Side-chain swaps in a nanobody against a sigma-70 region 4 protein

The target is an RNA polymerase sigma-70 region 4 domain-containing protein from the Patescibacteria group.

Target sequence: MSSKANKTVGYLLSLIKSSDKLNAREKDILTGRIKGETLKKIGKRYEVTAERIRQKEEEAILKLKKNIYQLILFSKLDNKINK

Starting nanobody, numbered sequentially rather than by an antibody scheme: EVQLLESGGGLVQAGDSLRLSCAASGRTSSLTDMGWFRQAPGKEREFVAAINLIVGSTYYADSVKGRFTISRDNAKNTVYLQMNSLKPEDTAIYYCAASTSLAVGRVQSAGFYRYWGQGTQVTVSS

A model of the two together, with the target as the first chain:
Amino acid sequence: MSSKANKTVGYLLSLIKSSDKLNAREKDILTGRIKGETLKKIGKRYEVTAERIRQKEEEAILKLKKNIYQLILFSKLDNKINK
Amino acid sequence: EVQLLESGGGLVQAGDSLRLSCAASGRTSSLTDMGWFRQAPGKEREFVAAINLIVGSTYYADSVKGRFTISRDNAKNTVYLQMNSLKPEDTAIYYCAASTSLAVGRVQSAGFYRYWGQGTQVTVSS
């Protein structure tokens, strides 16, 4: 994994870990997806379909994006990563 | 659910620049990444560039690094591909793509992207 991809993963994991809007299952789903777990594998862990996990991933992403909208950090991260 | 509309393609000469746009509409709130792929006649679709909409990181194929720049309009669901120093080998149909997945290690794989535009032709003559 390239150095830029590692930084992206690290920033995303930090945002997930620090979120007070995500419950523990949502954090586990997003963390697993970032680390490359398939929807099917996560679905087996929670005894739901891969499609249900996909839906929950999308719902959790919406919660993350709302947090980032309120954070000046997004602008700082964008400047550092793109430069 | 999500519709992608590319624009800005055309016929140019080698050395010229061109700017592609991709406007996303519909249920865009869960998009994680947007990017560009291209397909030349007789070749497989290949990755060109992508941008992560959450943290802003950018990714480029080696063949376009230093010549192409992907960017976004924070106020709109639009990404741009600025293509400088165009070469005949850049001739292709350029497709906009968008993902709703955080499996970002796959960002250069076409399978990572759920939504695709219809494509815009870029032709670079000698």

All structures and effects on binding described here were computed, and none has been tested in an experiment.

1. The nanobody bearing Asn52→Leu was predicted to stick to the target less well than the running best, at this point the starting design. Asn52, in CDR2, had only grazed the target's Thr8 and Leu12. Leucine is similar in size and could in principle pack against Leu12, but the candidate could not be placed reliably on the target. Such light contacts don't explain the decline, though the polar amide may have helped hold the loop in shape.

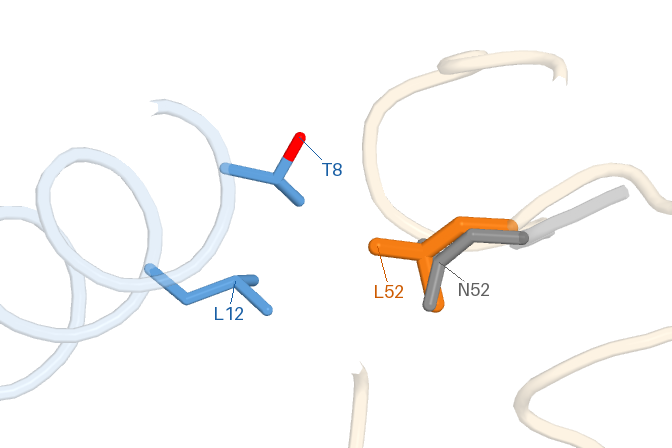
Asn52→Leu beside the target's Thr8 and Leu12, with the old side chain in gray, the new one in orange and target residues in blue. Dashes in these pictures mark polar contacts in a single prediction; the text counts only contacts that most of the models share.

2. The model suggested that Ile54→Val left affinity lower than before. Ile54, also in CDR2, had rested against the target's Leu12, Lys65 and Ile68, where the hydrocarbon stretch of the lysine can serve as a greasy surface too. Valine keeps the branching but is one carbon shorter, and with it no dependable binding arrangement emerged. The position probably needed isoleucine's reach.

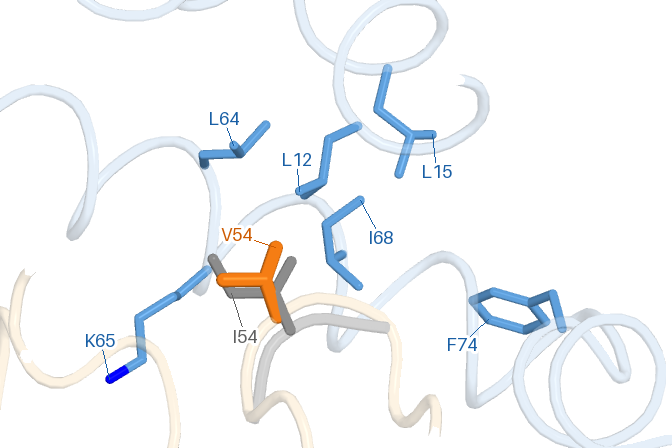
Ile54→Val with the target's Leu12, Leu15, Leu64, Lys65 and Ile68.

3. For Ala103→Trp, the affinity forecast was a decline from the running best. Ala103 sat in CDR3, just brushing the target's Arg33 and Glu57. The tryptophan candidate's position on the target was uncertain, so there were no new contacts to trust. My reading is that the large indole had too little room, since a residue that makes little contact need not have free space beside it.

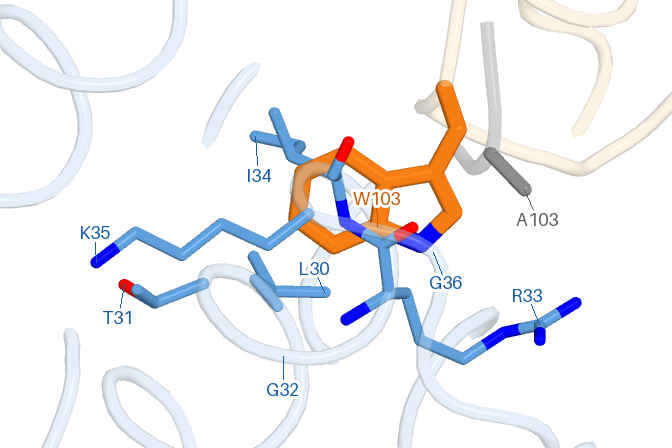
Ala103→Trp laid onto the earlier design's pose, near the target's Leu30, Arg33 and Ile34.

4. What Ser57→Tyr/Leu102→Thr did to predicted binding was weaken it greatly. Ser57 in CDR2 had hydrogen-bonded to the target's Thr8 and lain against it. Leu102 in CDR3 had nestled among the target's Leu30, Ile34 and Ile61, with its backbone hydrogen-bonded to Glu57. The model found no convincing fit for the pair. Tyrosine could have crowded a close polar contact, and threonine offers a hydrophobic patch much less than leucine does, but the two effects could not be separated.

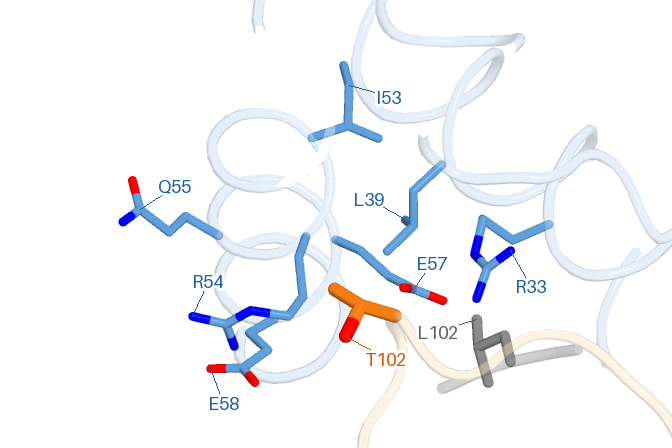
Leu102→Thr superimposed on the earlier design's pose, with target residues including Arg33, Arg54, Glu57 and Glu58.

5. Introducing Thr32→Leu lowered computed binding by a wide margin. Thr32, in CDR1, had leaned on Ile61 in a target helix. A more hydrophobic partner for an isoleucine sounds reasonable, yet the candidate had no well-defined placement. Leucine is longer, branches farther from the backbone and has no hydroxyl, so I suspect that threonine's compact shape suited this spot.

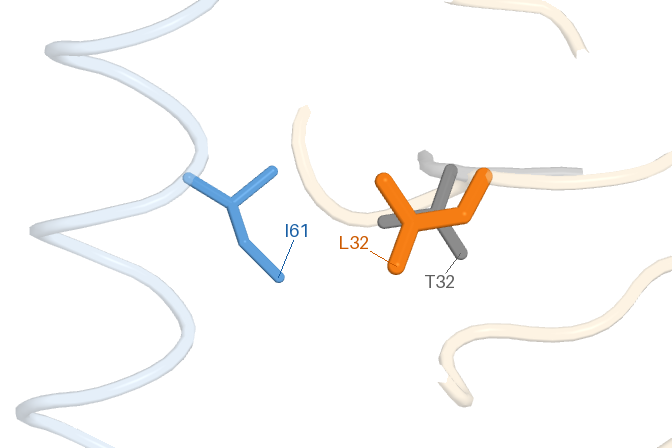
Thr32→Leu next to the target's Ile61.

6. The candidate with Tyr59→Trp/Leu102→Gly was expected to hold the target far more weakly than the running best. Tyr59 in CDR2 had covered the target's Ala5 and hydrogen-bonded to Thr8, and tryptophan cannot offer the same hydroxyl. Glycine at 102 removed the whole side chain that had met the target's Leu30, Ile34 and Ile61, and probably loosened CDR3 as well. How this candidate would dock was unclear, and either swap could have been responsible. The starting design remained the running best.

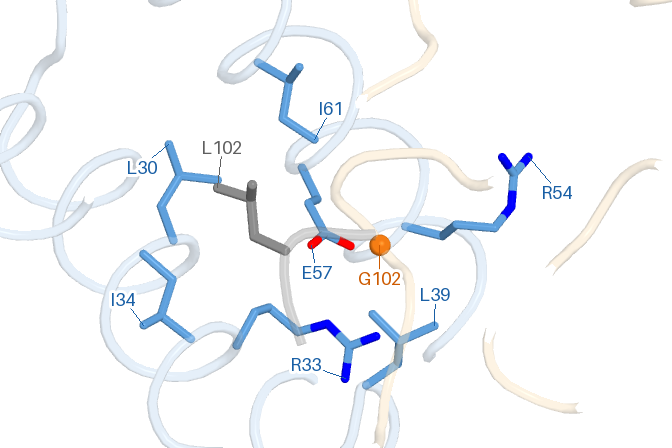
Leu102→Gly overlaid on the earlier design's pose, among the target's Leu30, Ile34, Glu57 and Ile61.

7. According to the model, Ser29→Gly left affinity much higher than before. This CDR1 position hydrogen-bonded to the target's Lys65 through its backbone both before and after, so the contacts don't account for the gain. Glycine can adopt backbone angles that are awkward for other residues, and it may have let the loop make the same bond with less strain. The swap was carried forward into the new running best.

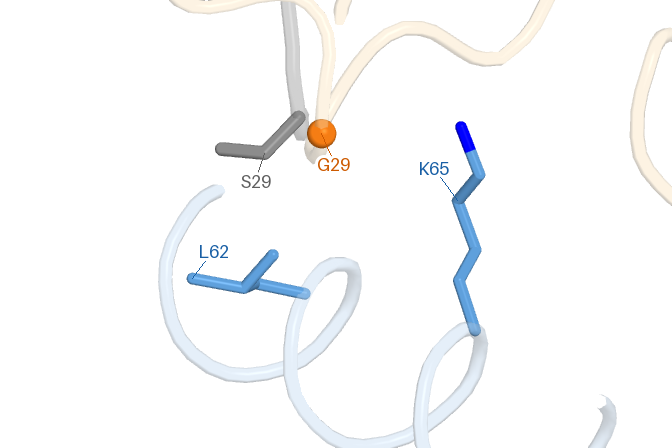
Ser29→Gly near the target's Leu62 and Lys65.

8. With Ile54→Leu, estimated affinity showed no real departure from the running best. In the Gly29 design, the nanobody's Ile54 touched the target's Leu12 and Lys65. Leucine kept those and also reached Leu64 and Ile68. The two side chains are equally large and similarly hydrophobic, which may explain the tolerance here, but the wider contact brought no evident benefit. Ile54 stayed.

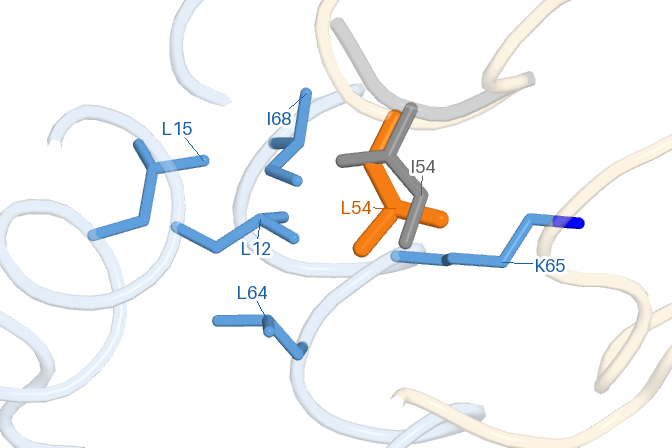
Ile54→Leu among the target's Leu12, Leu15, Leu64, Lys65 and Ile68.

9. The effect of Gly105→Leu on modelled binding was to strengthen it. Gly105 in CDR3 had made no lasting contact, whereas leucine settled against Val9 in the target's N-terminal helix. Elsewhere in the loop, the nanobody's Ser101 gained a hydrogen bond to the target's Glu57. Covering a nonpolar side chain probably helped, and replacing a flexible glycine may also have steadied CDR3. Leu105 joined Gly29 in the running best.

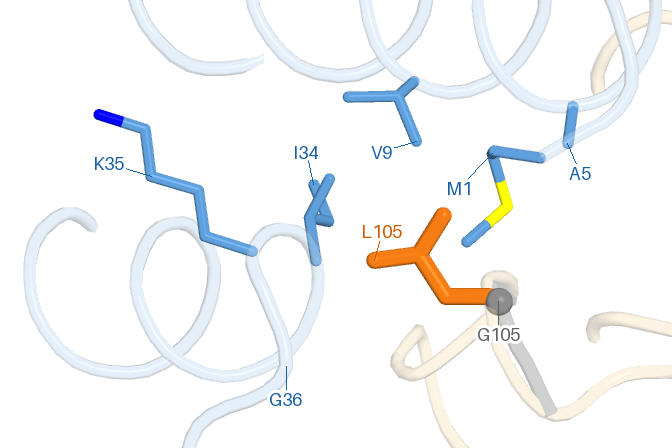
Gly105→Leu with the target's Met1, Ala5, Val9 and Ile34.

10. Introducing Tyr59→Glu/Ser101→Lys cut predicted binding sharply. The nanobody's Tyr59 had lain over the target's Lys4 and Ala5 and hydrogen-bonded to Thr8, while glutamate managed only a hydrogen bond to Ser2. Ser101 had hydrogen-bonded to the target's Arg33 and Glu57, and lysine found no stable partner. The whole nanobody shifted. Its Thr28 backbone picked up the target's Lys65 and its Ile54 reached Leu64, but Ser30 and Thr100 lost their hydrogen bonds to the target's Glu58, and Thr100 no longer lay against it. Each new charge had an opposite charge nearby, yet neither paired with it. The shapes of the original side chains seem to have mattered more, although neither swap was tested alone.

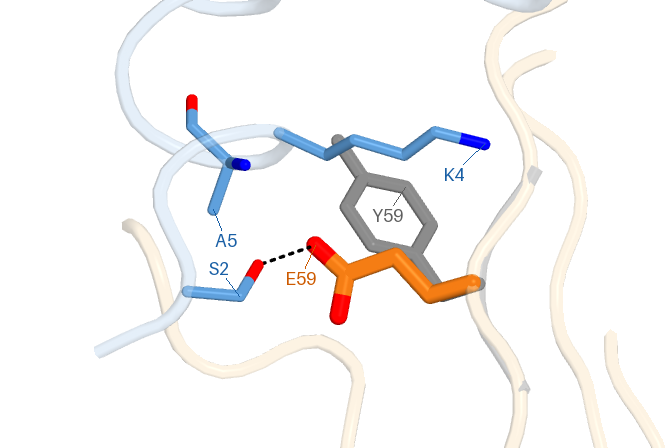
Tyr59→Glu beside the target's Ser2, Lys4 and Ala5, with the old binder laid onto the new pose.

11. The nanobody carrying Ser57→Asp/Leu105→Ile was predicted to grip the target less tightly than the running best. Aspartate in CDR2 preserved the hydrogen bond to the target's Thr8 and added some packing there. Isoleucine in CDR3 touched the target's Met1 instead of Val9. Trading a helix contact for one at a potentially mobile chain end may have cost something, as may holding a charge against a neutral threonine. The result could not be assigned to either swap.

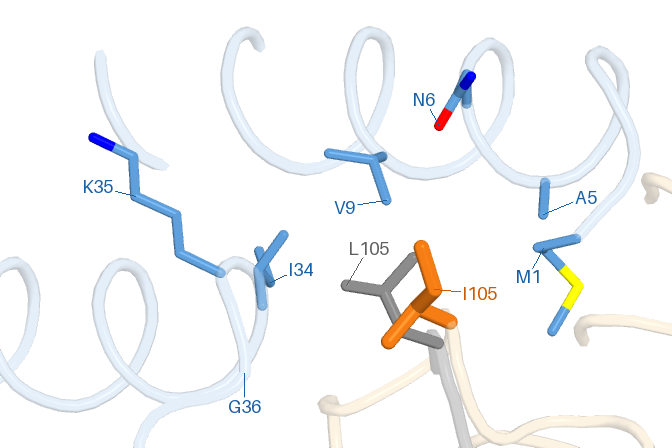
Leu105→Ile with the target's Met1, Ala5, Asn6 and Val9.

12. The calculation for Ser57→Thr left affinity about where it was. Threonine retained a hydroxyl and the hydrogen bond to the target's Thr8, and it also touched Lys4. This CDR2 position apparently had room for an extra methyl group but gained little from it. Ser57 was kept.

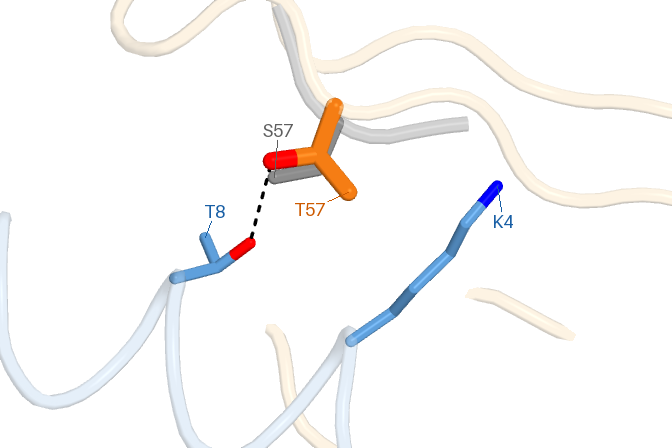
Ser57→Thr alongside the target's Lys4 and Thr8.

13. For Leu31→Ile/Leu102→Phe, the affinity forecast was an improvement over the running best. In CDR1, position 31 kept its backbone hydrogen bond to the target's Lys65. In CDR3, Leu102 had been touching the target's Leu12, Leu30, Ile34 and Ile61. Phenylalanine held all of those, extended to Ile16 and Leu64, and preserved the backbone bond to Glu57, while the neighbouring Ala103 came away from the target's Arg33. Fuller occupation of this hydrophobic pocket between helices is a plausible explanation, and it agrees with the poor showing of the candidates carrying threonine or glycine there. Position 102 was never changed alone, however, so Ile31 may have contributed. Both swaps were carried forward.

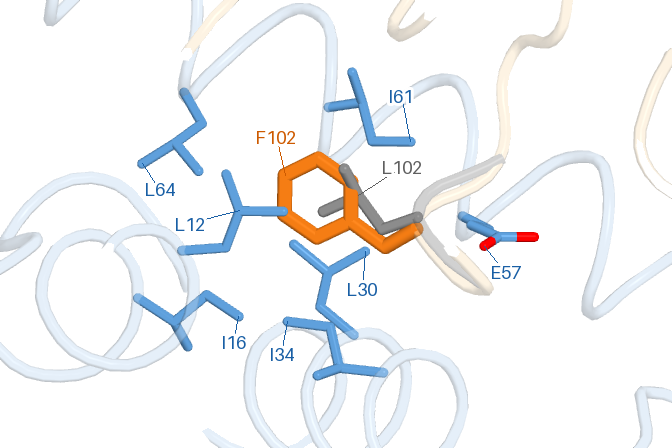
Leu102→Phe surrounded by the target's Leu12, Ile16, Leu30, Ile34, Glu57, Ile61 and Leu64.

14. What Arg114→Tyr did to computed binding was leave it essentially as it was. Arg114 in CDR3 had lain against the target's Arg54, putting two positive charges close together. Tyrosine kept the contact and removed the like-charge pairing, to no apparent advantage. Both side chains have flat groups that can lie against an arginine, so the packing may have mattered more than the repulsion. Arg114 remained.

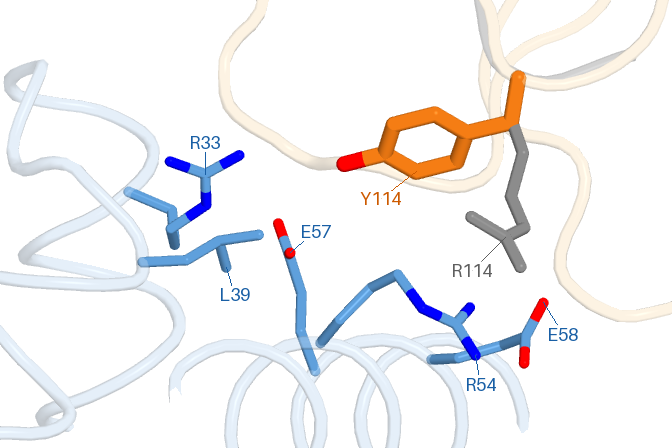
Arg114→Tyr near the target's Arg33, Arg54, Glu57 and Glu58.

15. Introducing Ile54→Leu, now on the design with Ile31, Phe102 and Leu105, lowered predicted binding substantially. As in candidate 8, leucine added the target's Leu64 and Ile68 to the Leu12 and Lys65 contacts. This time the nanobody's Leu105 also gained contact with the target's Ala5, and its Thr58 lost a hydrogen bond to Lys4. Since Phe102 now reached Leu12 and Leu64 too, the region may have had less room to adjust to a differently branched side chain. Whatever the cause, a swap that was neutral on one background was costly on another.

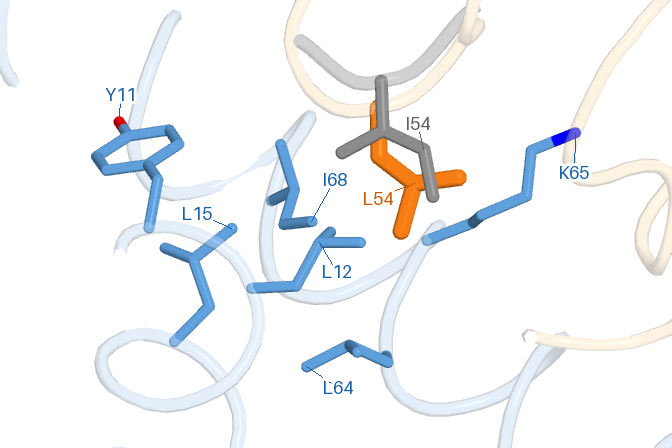
Ile54→Leu with the target's Tyr11, Leu12, Leu15, Leu64, Lys65 and Ile68.

16. The candidate bearing Arg114→Asp was expected to bind far worse than the running best. On paper, this CDR3 swap turned a repulsion with the target's Arg54 into a possible salt bridge, but the model could not settle on a trustworthy complex. Aspartate may have been too short to supply the packing that arginine and tyrosine both offered. It may also have been unwelcome near the target's acidic Glu58.

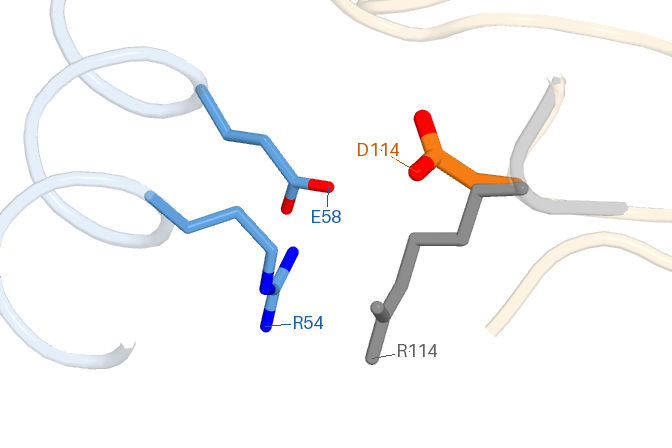
Arg114→Asp placed on the earlier design's pose, beside the target's Arg54 and Glu58.

17. The model indicated that Ile54→His left affinity far lower than before. In place of isoleucine's packing on the target's Leu12 and Lys65, there was no credible docked structure. A flat, polar imidazole is probably a poor match for this largely nonpolar surface. Taken with the valine and leucine results, this suggested that CDR2 needed both hydrophobicity and a particular shape here.

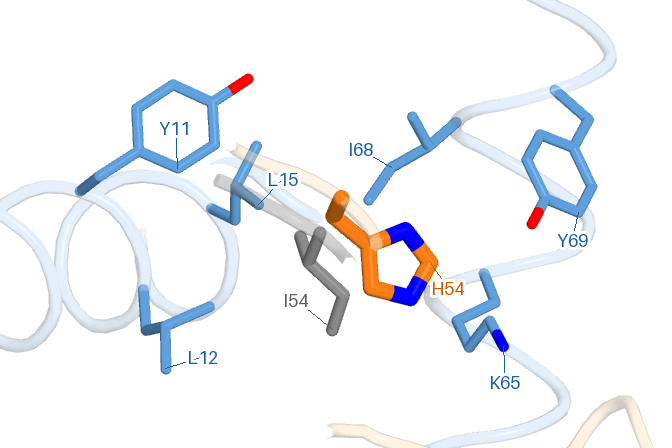
Ile54→His laid onto the earlier design's pose, with the target's Tyr11, Leu12, Leu15, Lys65 and Ile68.

18. With Gly29→Ser/Ile54→Leu, estimated affinity fell steeply from the running best. The restored serine in CDR1 kept the backbone bond to the target's Lys65, and leucine in CDR2 touched Ile68 as well as Leu12 and Lys65. Nothing in these contacts explained the drop. Leu54 alone had already been very unfavorable on this background, so any added cost of Ser29 could not be judged, although candidate 7 had favored glycine. Neither swap was kept.

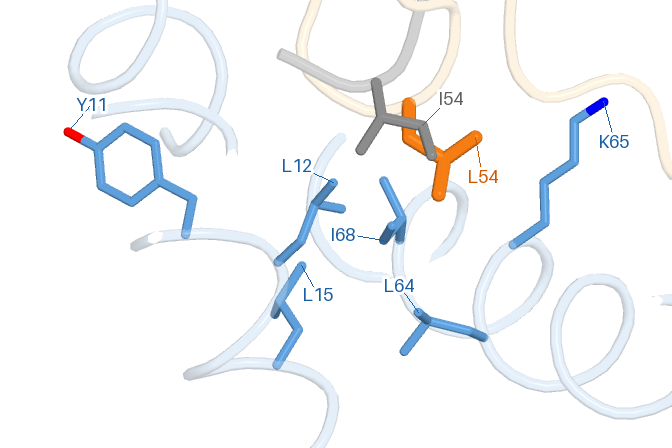
Ile54→Leu set against the target's Tyr11, Leu12, Leu15, Leu64, Lys65 and Ile68.

The best design overall was candidate 13, carrying Ser29→Gly/Leu31→Ile/Leu102→Phe/Gly105→Leu. It was predicted to bind far better than the starting nanobody, and its interface was modelled with confidence.

Final sequence: EVQLLESGGGLVQAGDSLRLSCAASGRTGSITDMGWFRQAPGKEREFVAAINLIVGSTYYADSVKGRFTISRDNAKNTVYLQMNSLKPEDTAIYYCAASTSFAVLRVQSAGFYRYWGQGTQVTVSS

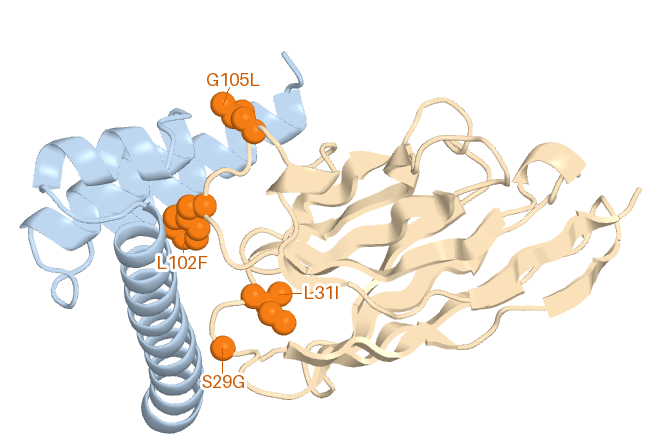
The whole final complex, with the target in pale blue, the nanobody in pale orange and the side chains that differ from the start as orange spheres.

For this target, the predictions favor a binder that fills the hydrophobic surface between the helices with well-fitted side chains. At the centre was a large nonpolar residue at nanobody position 102, phenylalanine in the best design, meeting the target's Leu12, Ile16, Leu30, Ile34, Ile61 and Leu64. Around it, the favored residues were isoleucine at 54 against the target's Leu12 and Lys65, leucine at 105 against Val9, and a compact threonine at 32 against Ile61. The nanobody's Val55 and Val104, which were never varied, also covered the target's Thr8 and Leu12.

At the polar rim, the predictions favor keeping the hydroxyl-bearing residues. Serine or threonine at 57 and tyrosine at 59 bonded to the target's Thr8, Thr58 to Lys4, Ser30 and Thr100 to Glu58, and Ser101 to Arg33 and Glu57. CDR1 held the target's Lys65 through the backbone at 29 and 31, with glycine preferred at 29. At 114, either arginine or tyrosine could lie against the target's Arg54.

The predictions argue against replacing Ile54, even with a close relative, and against leucine at 32 or 52 or tryptophan at 103. Shrinking position 102 and putting new charges at 57, 59 or 101 also look risky, though those swaps were only tried in pairs. An opposite charge on the target was not enough to justify a swap, as aspartate at 114 showed, and touching more target residues did not by itself improve predicted binding.